Client: The target is a DUF1828 domain-containing protein: MKDSEIELIGQNAMNWLKENIHFIKAGSDIEVATPLIGAYGDLVYCWIEKEDDYYRITDDGGTLFKLDPGQENMDLLEEAMDIVIGAGFEFDEETLEIYQVVDQDDIPATLNDLTQLQVALTYLAS

The starting nanobody, numbered sequentially like the target, is: QVQLVETGGGLVQPGGSLRLSCTASGFSISKNPLTWYRQAPGKQRELVAVIPKKDINGNYTDSVRGRFTISRDNTKNMVYLQMNSLKPEDTAVYYCNVFKSDSWGQGTQVTVSS

Computed backbone of the complex, before any changes:
């Protein structure tokens, strides 16, 4: 593989990601539309909220609402919660949000981790 | 003080449409996921739809998916349920609520009958 081929392939891959991940103003927040797809075939979304000098990265509760909208399967919810906590994320029982609060420099890695976590959780019901 | 009032129910023929409204007072709905539940005679209250805080897309039980649409208007402090292609099995009292609240209003009766 020539160095010019490696650079071209990488540039095209980065351009594809740029075209397929979107950071959209949502009031005072940022909506992040990702190209990742869970078990249900729909796209994975995240939101970024600014909290003073920190940022709250959240799924808006969407993962658990898709998994069990009525919250009728407590064994499933407990398994999901174990995975969420094991991945180092926090959980808001009033909104079903899976989230972390991070510095600005940590936002990209946190988006990656939360997106991956959402995908994994959608497969619990399969 | 804190109150949710459902309106818009009525009698409709199968295949018809209704739009339910829910007016919240004494609090702002903007910080909560919002729900519609229904209860048919002799049955337990069951979830119909839920909408998260930020996402405009709702989540639905299989029996209503594709026919019903939940929405919110934070500026009017209102929640809606658009009900299309109604069936006799949709007959129930419909309730709106904040997610996780166990405080229920009077509901609004929907009757689907030929």
């Amino acid at each position: 593989m020539k160095d010019s081929e490696i650079e071209l392939i990488g540039q095209n891959a980065m351009n594809w990601l740029k075209e397929n991940i979107h950071f959209i103003k949502a009031g005072s927040d940022i909506e992040v539309a990702t190209p990742l797809i869970g078990a249900y075939g729909d796209l994975v979304y995240c939101w970024i909220e600014k909290e003073d000098d920190y940022y709250r990265i959240t799924d808006d509760g969407g993962t658990l609402f898709k998994l069990d909208p009525g919250q009728e399967n407590m064994d499933l919810l407990e398994e999901a919660m174990d995975i969420v906590i094991g991945a180092g994320f926090e959980f808001d029982e009033e909104t079903l949000e899976i989230y972390q609060v991070v510095d600005q420099d940590d936002i990209p890695a946190t988006l990656n981790d939360l997106t991956q976590l959402q995908v994994a959780l959608t497969y619990l019901a399969s | 003080q804190v109150q949710l009032v459902e309106t818009g129910g009525g009698l409709v023929q199968p295949g018809g449409s209704l739009r339910l409204s829910c007016t919240a007072s004494g609090f702002s709905i903007s910080k909560n996921p919002l729900t519609w539940y229904r209860q048919a005679p002799g049955k337990q209250r069951e979830l119909v739809a839920v909408i998260p805080k930020k996402d405009i897309n709702g989540n639905y039980t299989d029996s209503v998916r594709g026919r019903f649409t939940i929405s919110r208007d934070n500026t009017k402090n209102m929640v809606y349920l658009q009900m299309n292609s109604l069936k006799p099995e949709d007959t129930a009292v419909y309730y709106c609520n904040v997610f996780k609240s166990d405080s229920w209003g009077q509901g609004t009766q929907v009757t689907v009958s030929s």

Consultant: All structures and binding effects here are predictions, not measurements.

Client: Does the first trial, K31P/V50S/F99Y/K100R, leave the binder's affinity intact?

Consultant: No, predicted affinity drops sharply, so the start remains the reference, our best design so far. There, binder Val50 and Phe99 lie against target Phe65, while binder Lys31 and Lys100 only graze the surface. The variant has no reliable pose, but more polar residues may suit that aromatic ring poorly.

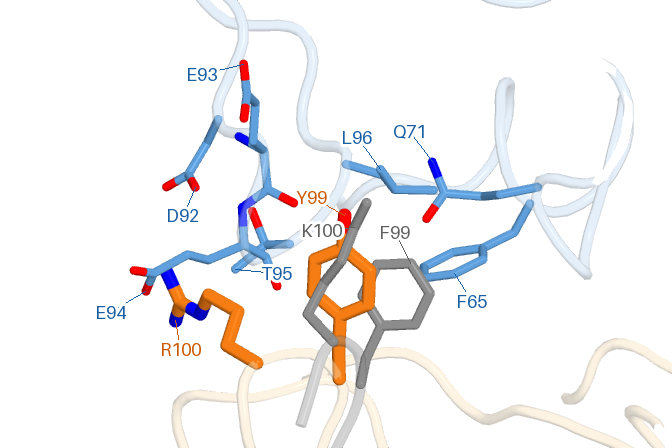
F99Y/K100R overlaid on the reference pose near target Phe65 and Glu94, with old side chains gray, new ones orange and target residues blue. The close-ups each come from a single predicted structure, whose polar contacts are dashed; a bond that most other predictions lack is treated as absent in the text.

Client: Does K53N/D55E/F99M/K100R damage binding?

Consultant: It does; predicted binding suffers badly, and the binder cannot be placed with confidence. Its Lys53 forms a salt bridge with target Glu97 in the reference, which neutral asparagine cannot reproduce, though any of the four mutations could contribute.

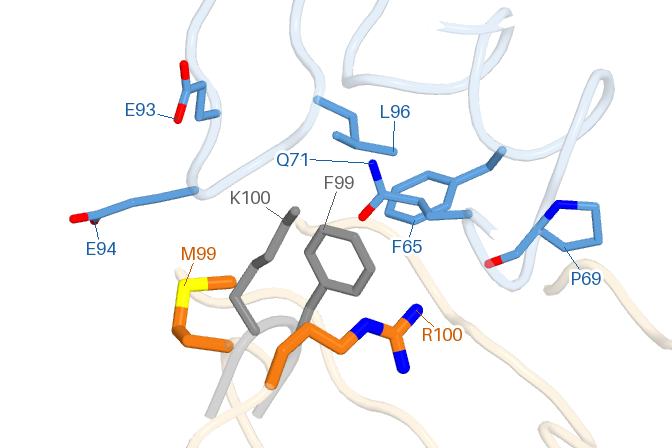
F99M/K100R overlaid on the reference pose near target Phe65, Glu94 and Leu96.

Client: Does P33V/D55G improve binding, or is it a liability?

Consultant: It improves predicted binding and becomes the reference. Binder Val33 keeps proline's contacts with target Phe65 and Thr95. Binder Gly55 gives up aspartate's packing against target Trp47 and backbone hydrogen bond to target Asp60, but binder Ile56 and Lys53 respectively take these over. Removing a negative charge beside Asp60 may help, although neither mutation is tested alone.

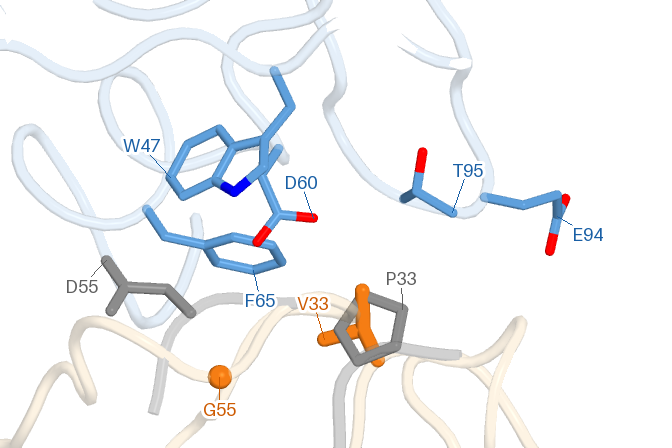
P33V/D55G with target Trp47, Asp60, Phe65 and Thr95.

Client: How would V50I/N59R change engagement with the target?

Consultant: It greatly weakens modelled engagement. Both positions still touch target Phe65, but binder Phe99 loses that ring, and binder Arg59 now meets target Lys66. Crowding and neighbouring positive charges are plausible causes.

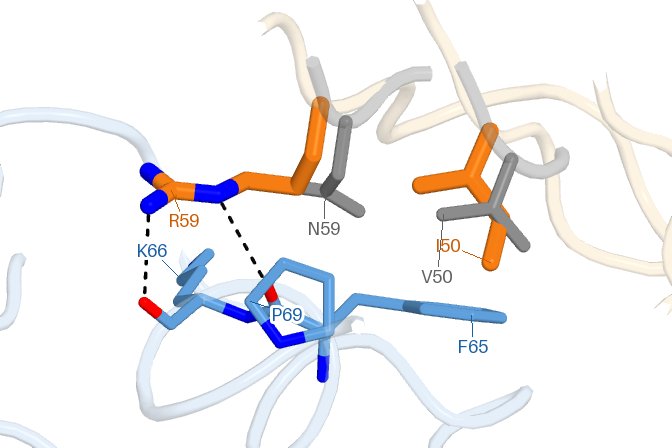
V50I/N59R with target Phe65, Lys66 and Pro69.

Client: Where does P52E/I56L land relative to the reference?

Consultant: Far below it in predicted binding, with no dependable pose. In the reference, binder Pro52 rests against target Asp60, and binder Ile56 against target Trp47. Glutamate would bring one carboxylate near another, probably causing repulsion.

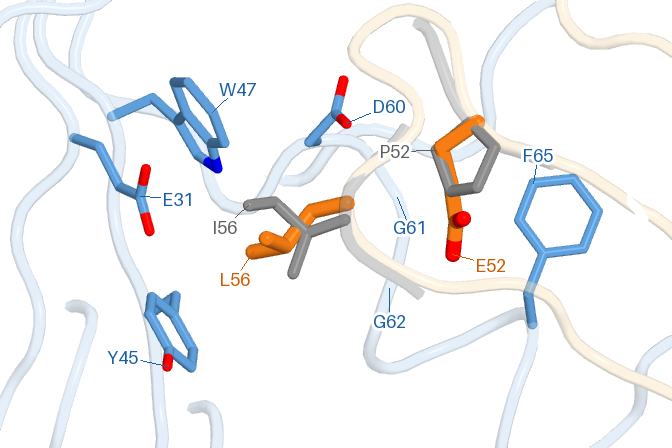
P52E/I56L with target Trp47, Asp60 and Phe65.

Client: Does affinity survive P52R/K54R/G55R/F99N?

Consultant: No, computed affinity falls steeply, and the pose is unresolved. In the reference, binder Lys54 pairs with target Asp29 and Glu49. Three bulky arginines may overfill that CDR2 loop, while asparagine removes binder Phe99's ring from target Phe65 and Leu96.

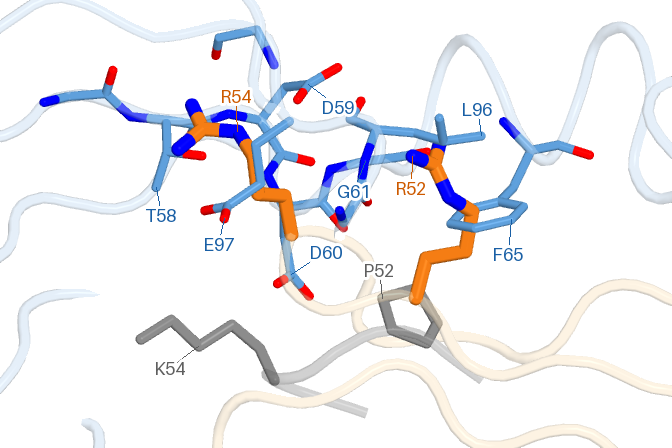
P52R/K54R superimposed on the reference pose near target Asp60, Phe65 and Glu97.

Client: Assess whether K31L/V33F/K53S/I56L damages binding.

Consultant: It does, severely, in the prediction, leaving no trustworthy pose. Serine cannot keep binder Lys53's salt bridge to target Glu97, and phenylalanine may be too large where binder Val33 meets target Phe65 and Thr95.

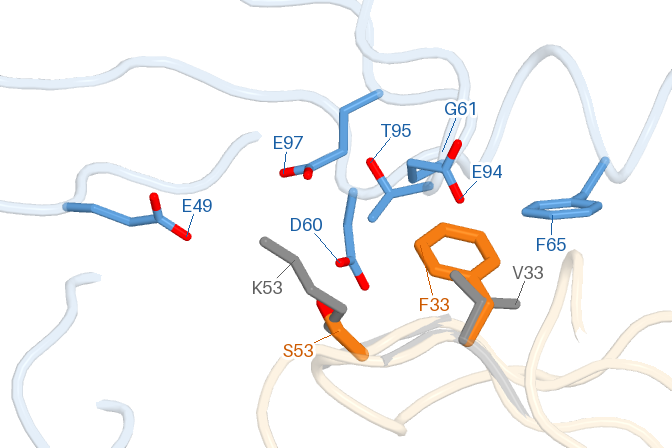
V33F/K53S overlaid on the reference pose near target Phe65, Thr95 and Glu97.

Client: Is V33L/V50P/P52E/N59D an improvement or a liability?

Consultant: A major predicted liability, with the binder's placement uncertain. Binder Val33, Val50 and Asn59 all touch target Phe65 in the reference, so much of that packing changes at once. Glutamate beside target Asp60 is again suspect.

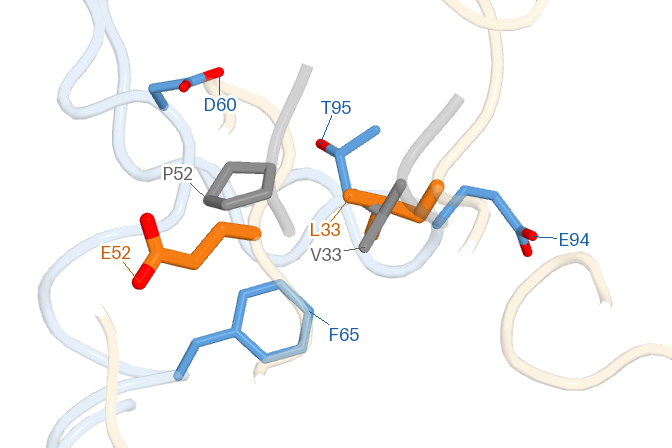
V33L/P52E superimposed on the reference pose near target Asp60 and Phe65.

Client: What does P52T/G55T/N59D/F99Y do to engagement?

Consultant: It weakens predicted engagement. Binder Thr52 gains a hydrogen bond to target Asp60 and reaches target Phe65, while binder Tyr99 retains phenylalanine's partners. However, binder Thr55 makes no lasting contact, and binder Asp59 only brushes the Phe65 ring that asparagine lay against, a loss that may outweigh the gains.

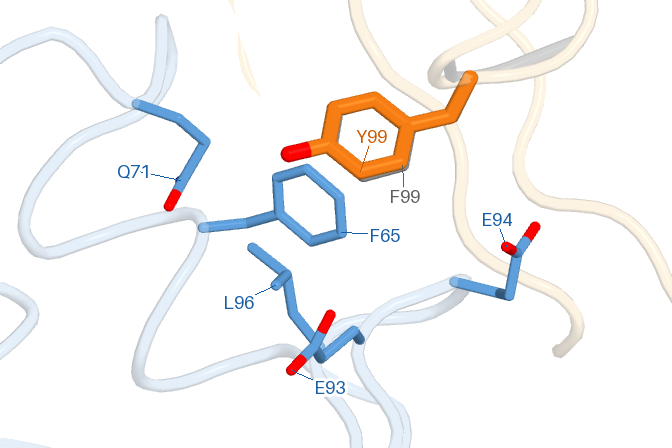
F99Y with target Phe65, Gln71, Glu94 and Leu96.

Client: Where does L34M/P52L/G55T/I56P land?

Consultant: Above the reference in predicted binding, so all four mutations carry forward. Binder Leu52 keeps proline's contact with target Asp60 and adds target Phe65. Binder Thr55 hydrogen-bonds to Asp60, including through backbone, where glycine hardly touched. Binder Pro56 loses isoleucine's contact with target Trp47, and position 34 still has no steady partner. Added hydrophobic packing and hydrogen bonding probably help, but their shares cannot be separated.

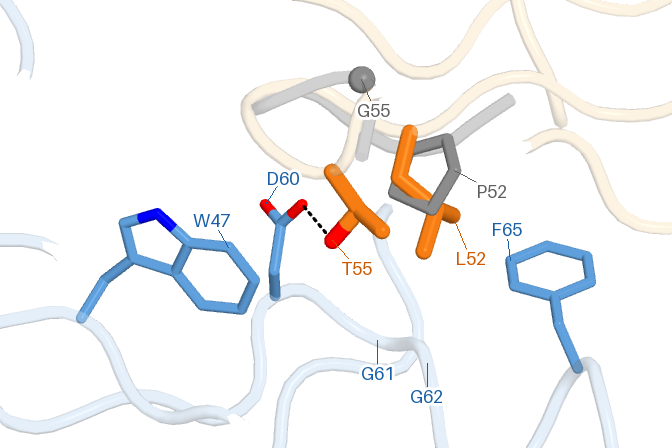
P52L/G55T with target Trp47, Asp60 and Phe65.

Client: Does V33N/L52F/K54F/T55I leave affinity intact?

Consultant: No, expected affinity plunges, and no convincing pose emerges. Phenylalanine cannot replace binder Lys54's salt bridges to target Asp29 and Glu49, and isoleucine lacks binder Thr55's hydroxyl. This acidic patch probably needs polar partners.

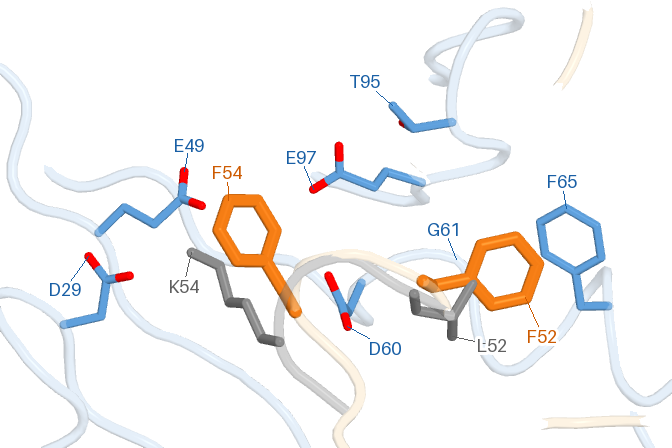
L52F/K54F overlaid on the reference pose near target Asp29, Glu49 and Phe65.

Client: Does L52F/K54R harm binding?

Consultant: It does; modelled binding suffers greatly, with no reliable pose. Hydrophobicity and charge are preserved, so shape may matter where binder Leu52 meets target Asp60 and Phe65, or where binder Lys54 lies against target Trp47.

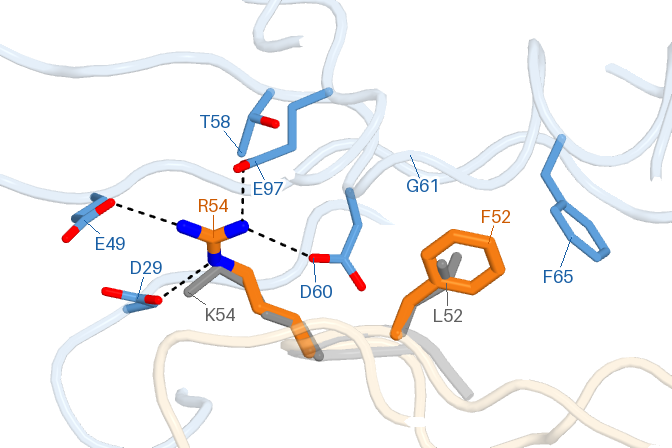
L52F/K54R with target Asp29, Glu49, Asp60 and Phe65.

Client: Does K53L/K54L/T55D/N59D help, or is it a liability?

Consultant: It's a serious predicted liability, and the pose is uncertain. The binder loses both lysines that pair with target Asp29, Glu49 and Glu97, and gains two acids, likely a poor match for this negative surface.

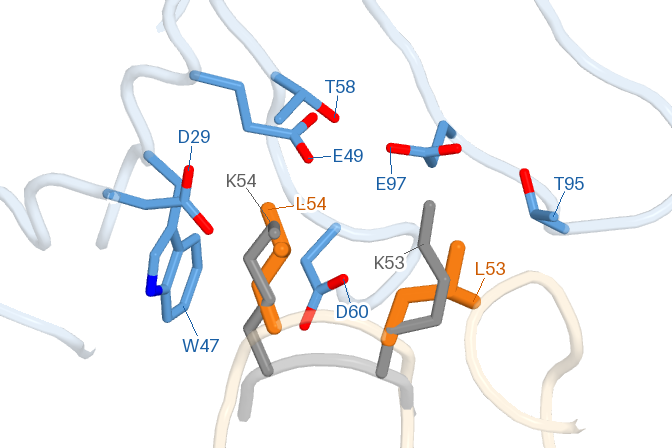
K53L/K54L with target Asp29, Trp47, Glu49 and Glu97.

Client: How would L52R/K53R/T55R/N59V change engagement?

Consultant: It weakens computed engagement greatly. Yet binder Arg53 adds a salt bridge to target Glu49, binder Arg52 keeps leucine's partners, and binder Arg55 reaches target Tyr45 and Trp47. One of binder Thr55's hydrogen bonds to target Asp60 disappears and framework contacts shift, but the contacts don't readily explain so large a drop.

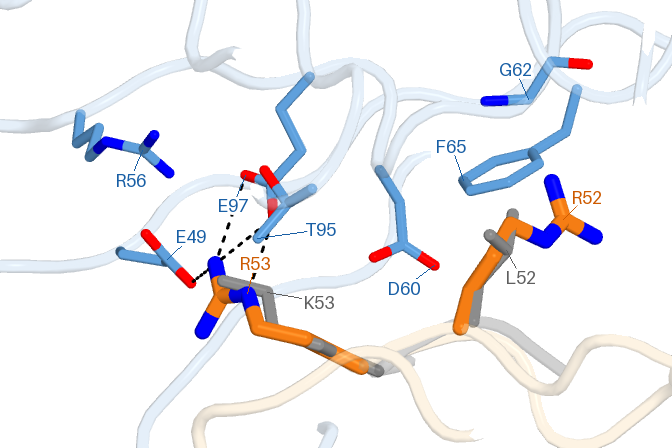
L52R/K53R with target Glu49, Arg56, Asp60 and Glu97.

Client: Where does K53L/K54E/T55F/F99Y stand against the reference?

Consultant: Far below it in the predictions, without a credible pose. Glutamate reverses binder Lys54's charge beside target Asp29 and Glu49, probably turning attraction into repulsion, and leucine cannot pair with target Glu97.

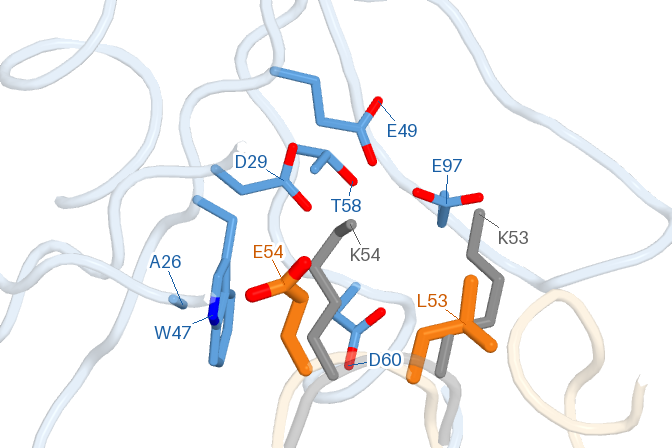
K53L/K54E superimposed on the reference pose near target Asp29, Glu49 and Glu97.

Client: Is affinity preserved with K53G/K54F/N59L/F99L?

Consultant: No, predicted affinity drops heavily, and the new contacts are uncertain. Both salt-bridging binder lysines are gone, and leucine may cover target Phe65 and Leu96 less well than binder Phe99 does.

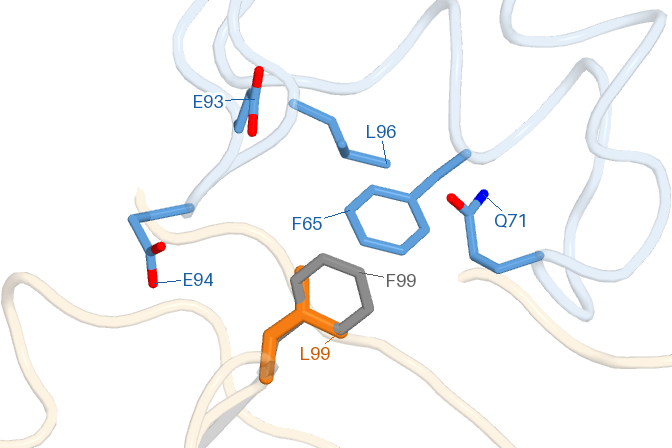
F99L overlaid on the reference pose near target Phe65, Gln71 and Leu96.

Client: Assess whether I29V/L52P damages binding.

Consultant: It does; predicted binding suffers. Binder position 29 has no steady target contact either way, while binder Pro52 keeps target Asp60 but loses leucine's contact with target Phe65. That suggests leucine's reach matters, though an indirect effect of I29V remains possible.

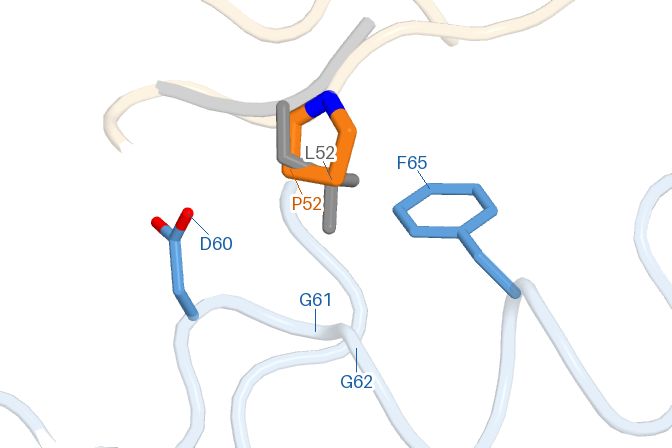
L52P with target Asp60, Gly61, Gly62 and Phe65.

Client: Is L52V/K53N a gain or a liability?

Consultant: A large predicted liability, with no settled pose. Valine may fall short of target Phe65, which binder Leu52 reaches, and asparagine forfeits binder Lys53's salt bridge to target Glu97.

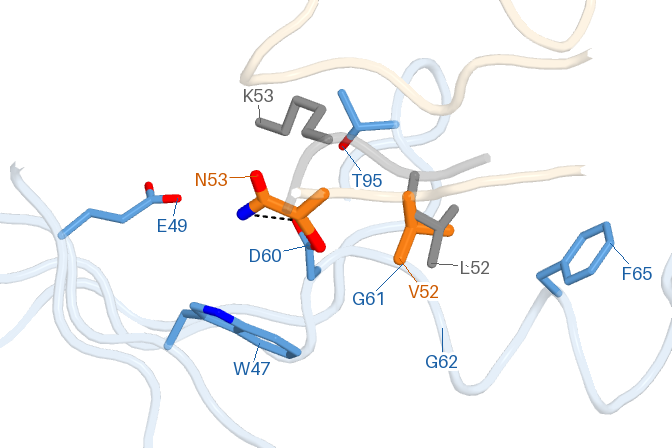
L52V/K53N with target Glu49, Asp60 and Phe65.

Client: Which design is best overall?

Consultant: The one carrying P33V/L34M/P52L/D55T/I56P relative to the start. Its predicted binding is far better, with moderate confidence in the modelled interface. Its sequence is: QVQLVETGGGLVQPGGSLRLSCTASGFSISKNVMTWYRQAPGKQRELVAVILKKTPNGNYTDSVRGRFTISRDNTKNMVYLQMNSLKPEDTAVYYCNVFKSDSWGQGTQVTVSS

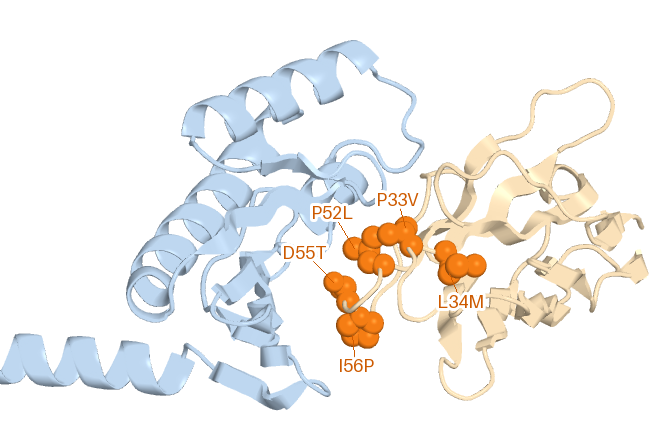
The final complex, with the target pale blue, the binder pale orange and side chains differing from the start as orange spheres.

Client: What does this target want from a binder?

Consultant: The predictions favor close packing around target Phe65, supplied by the binder's modest aliphatic Val33, Val50 and Leu52, neutral Asn59 and aromatic Phe99. For the acidic patch, they favor binder Lys53 facing target Glu97 and binder Lys54 facing target Asp29 and Glu49. Beside target Asp60, they favor a small neutral residue at binder position 55, with threonine's hydrogen bonds apparently depending on the surrounding loop.

They disfavor designs that replace either lysine, even with arginine, add acids near target Asp60, or crowd target Phe65. Every trial combines mutations, so these preferences for individual positions remain inferences.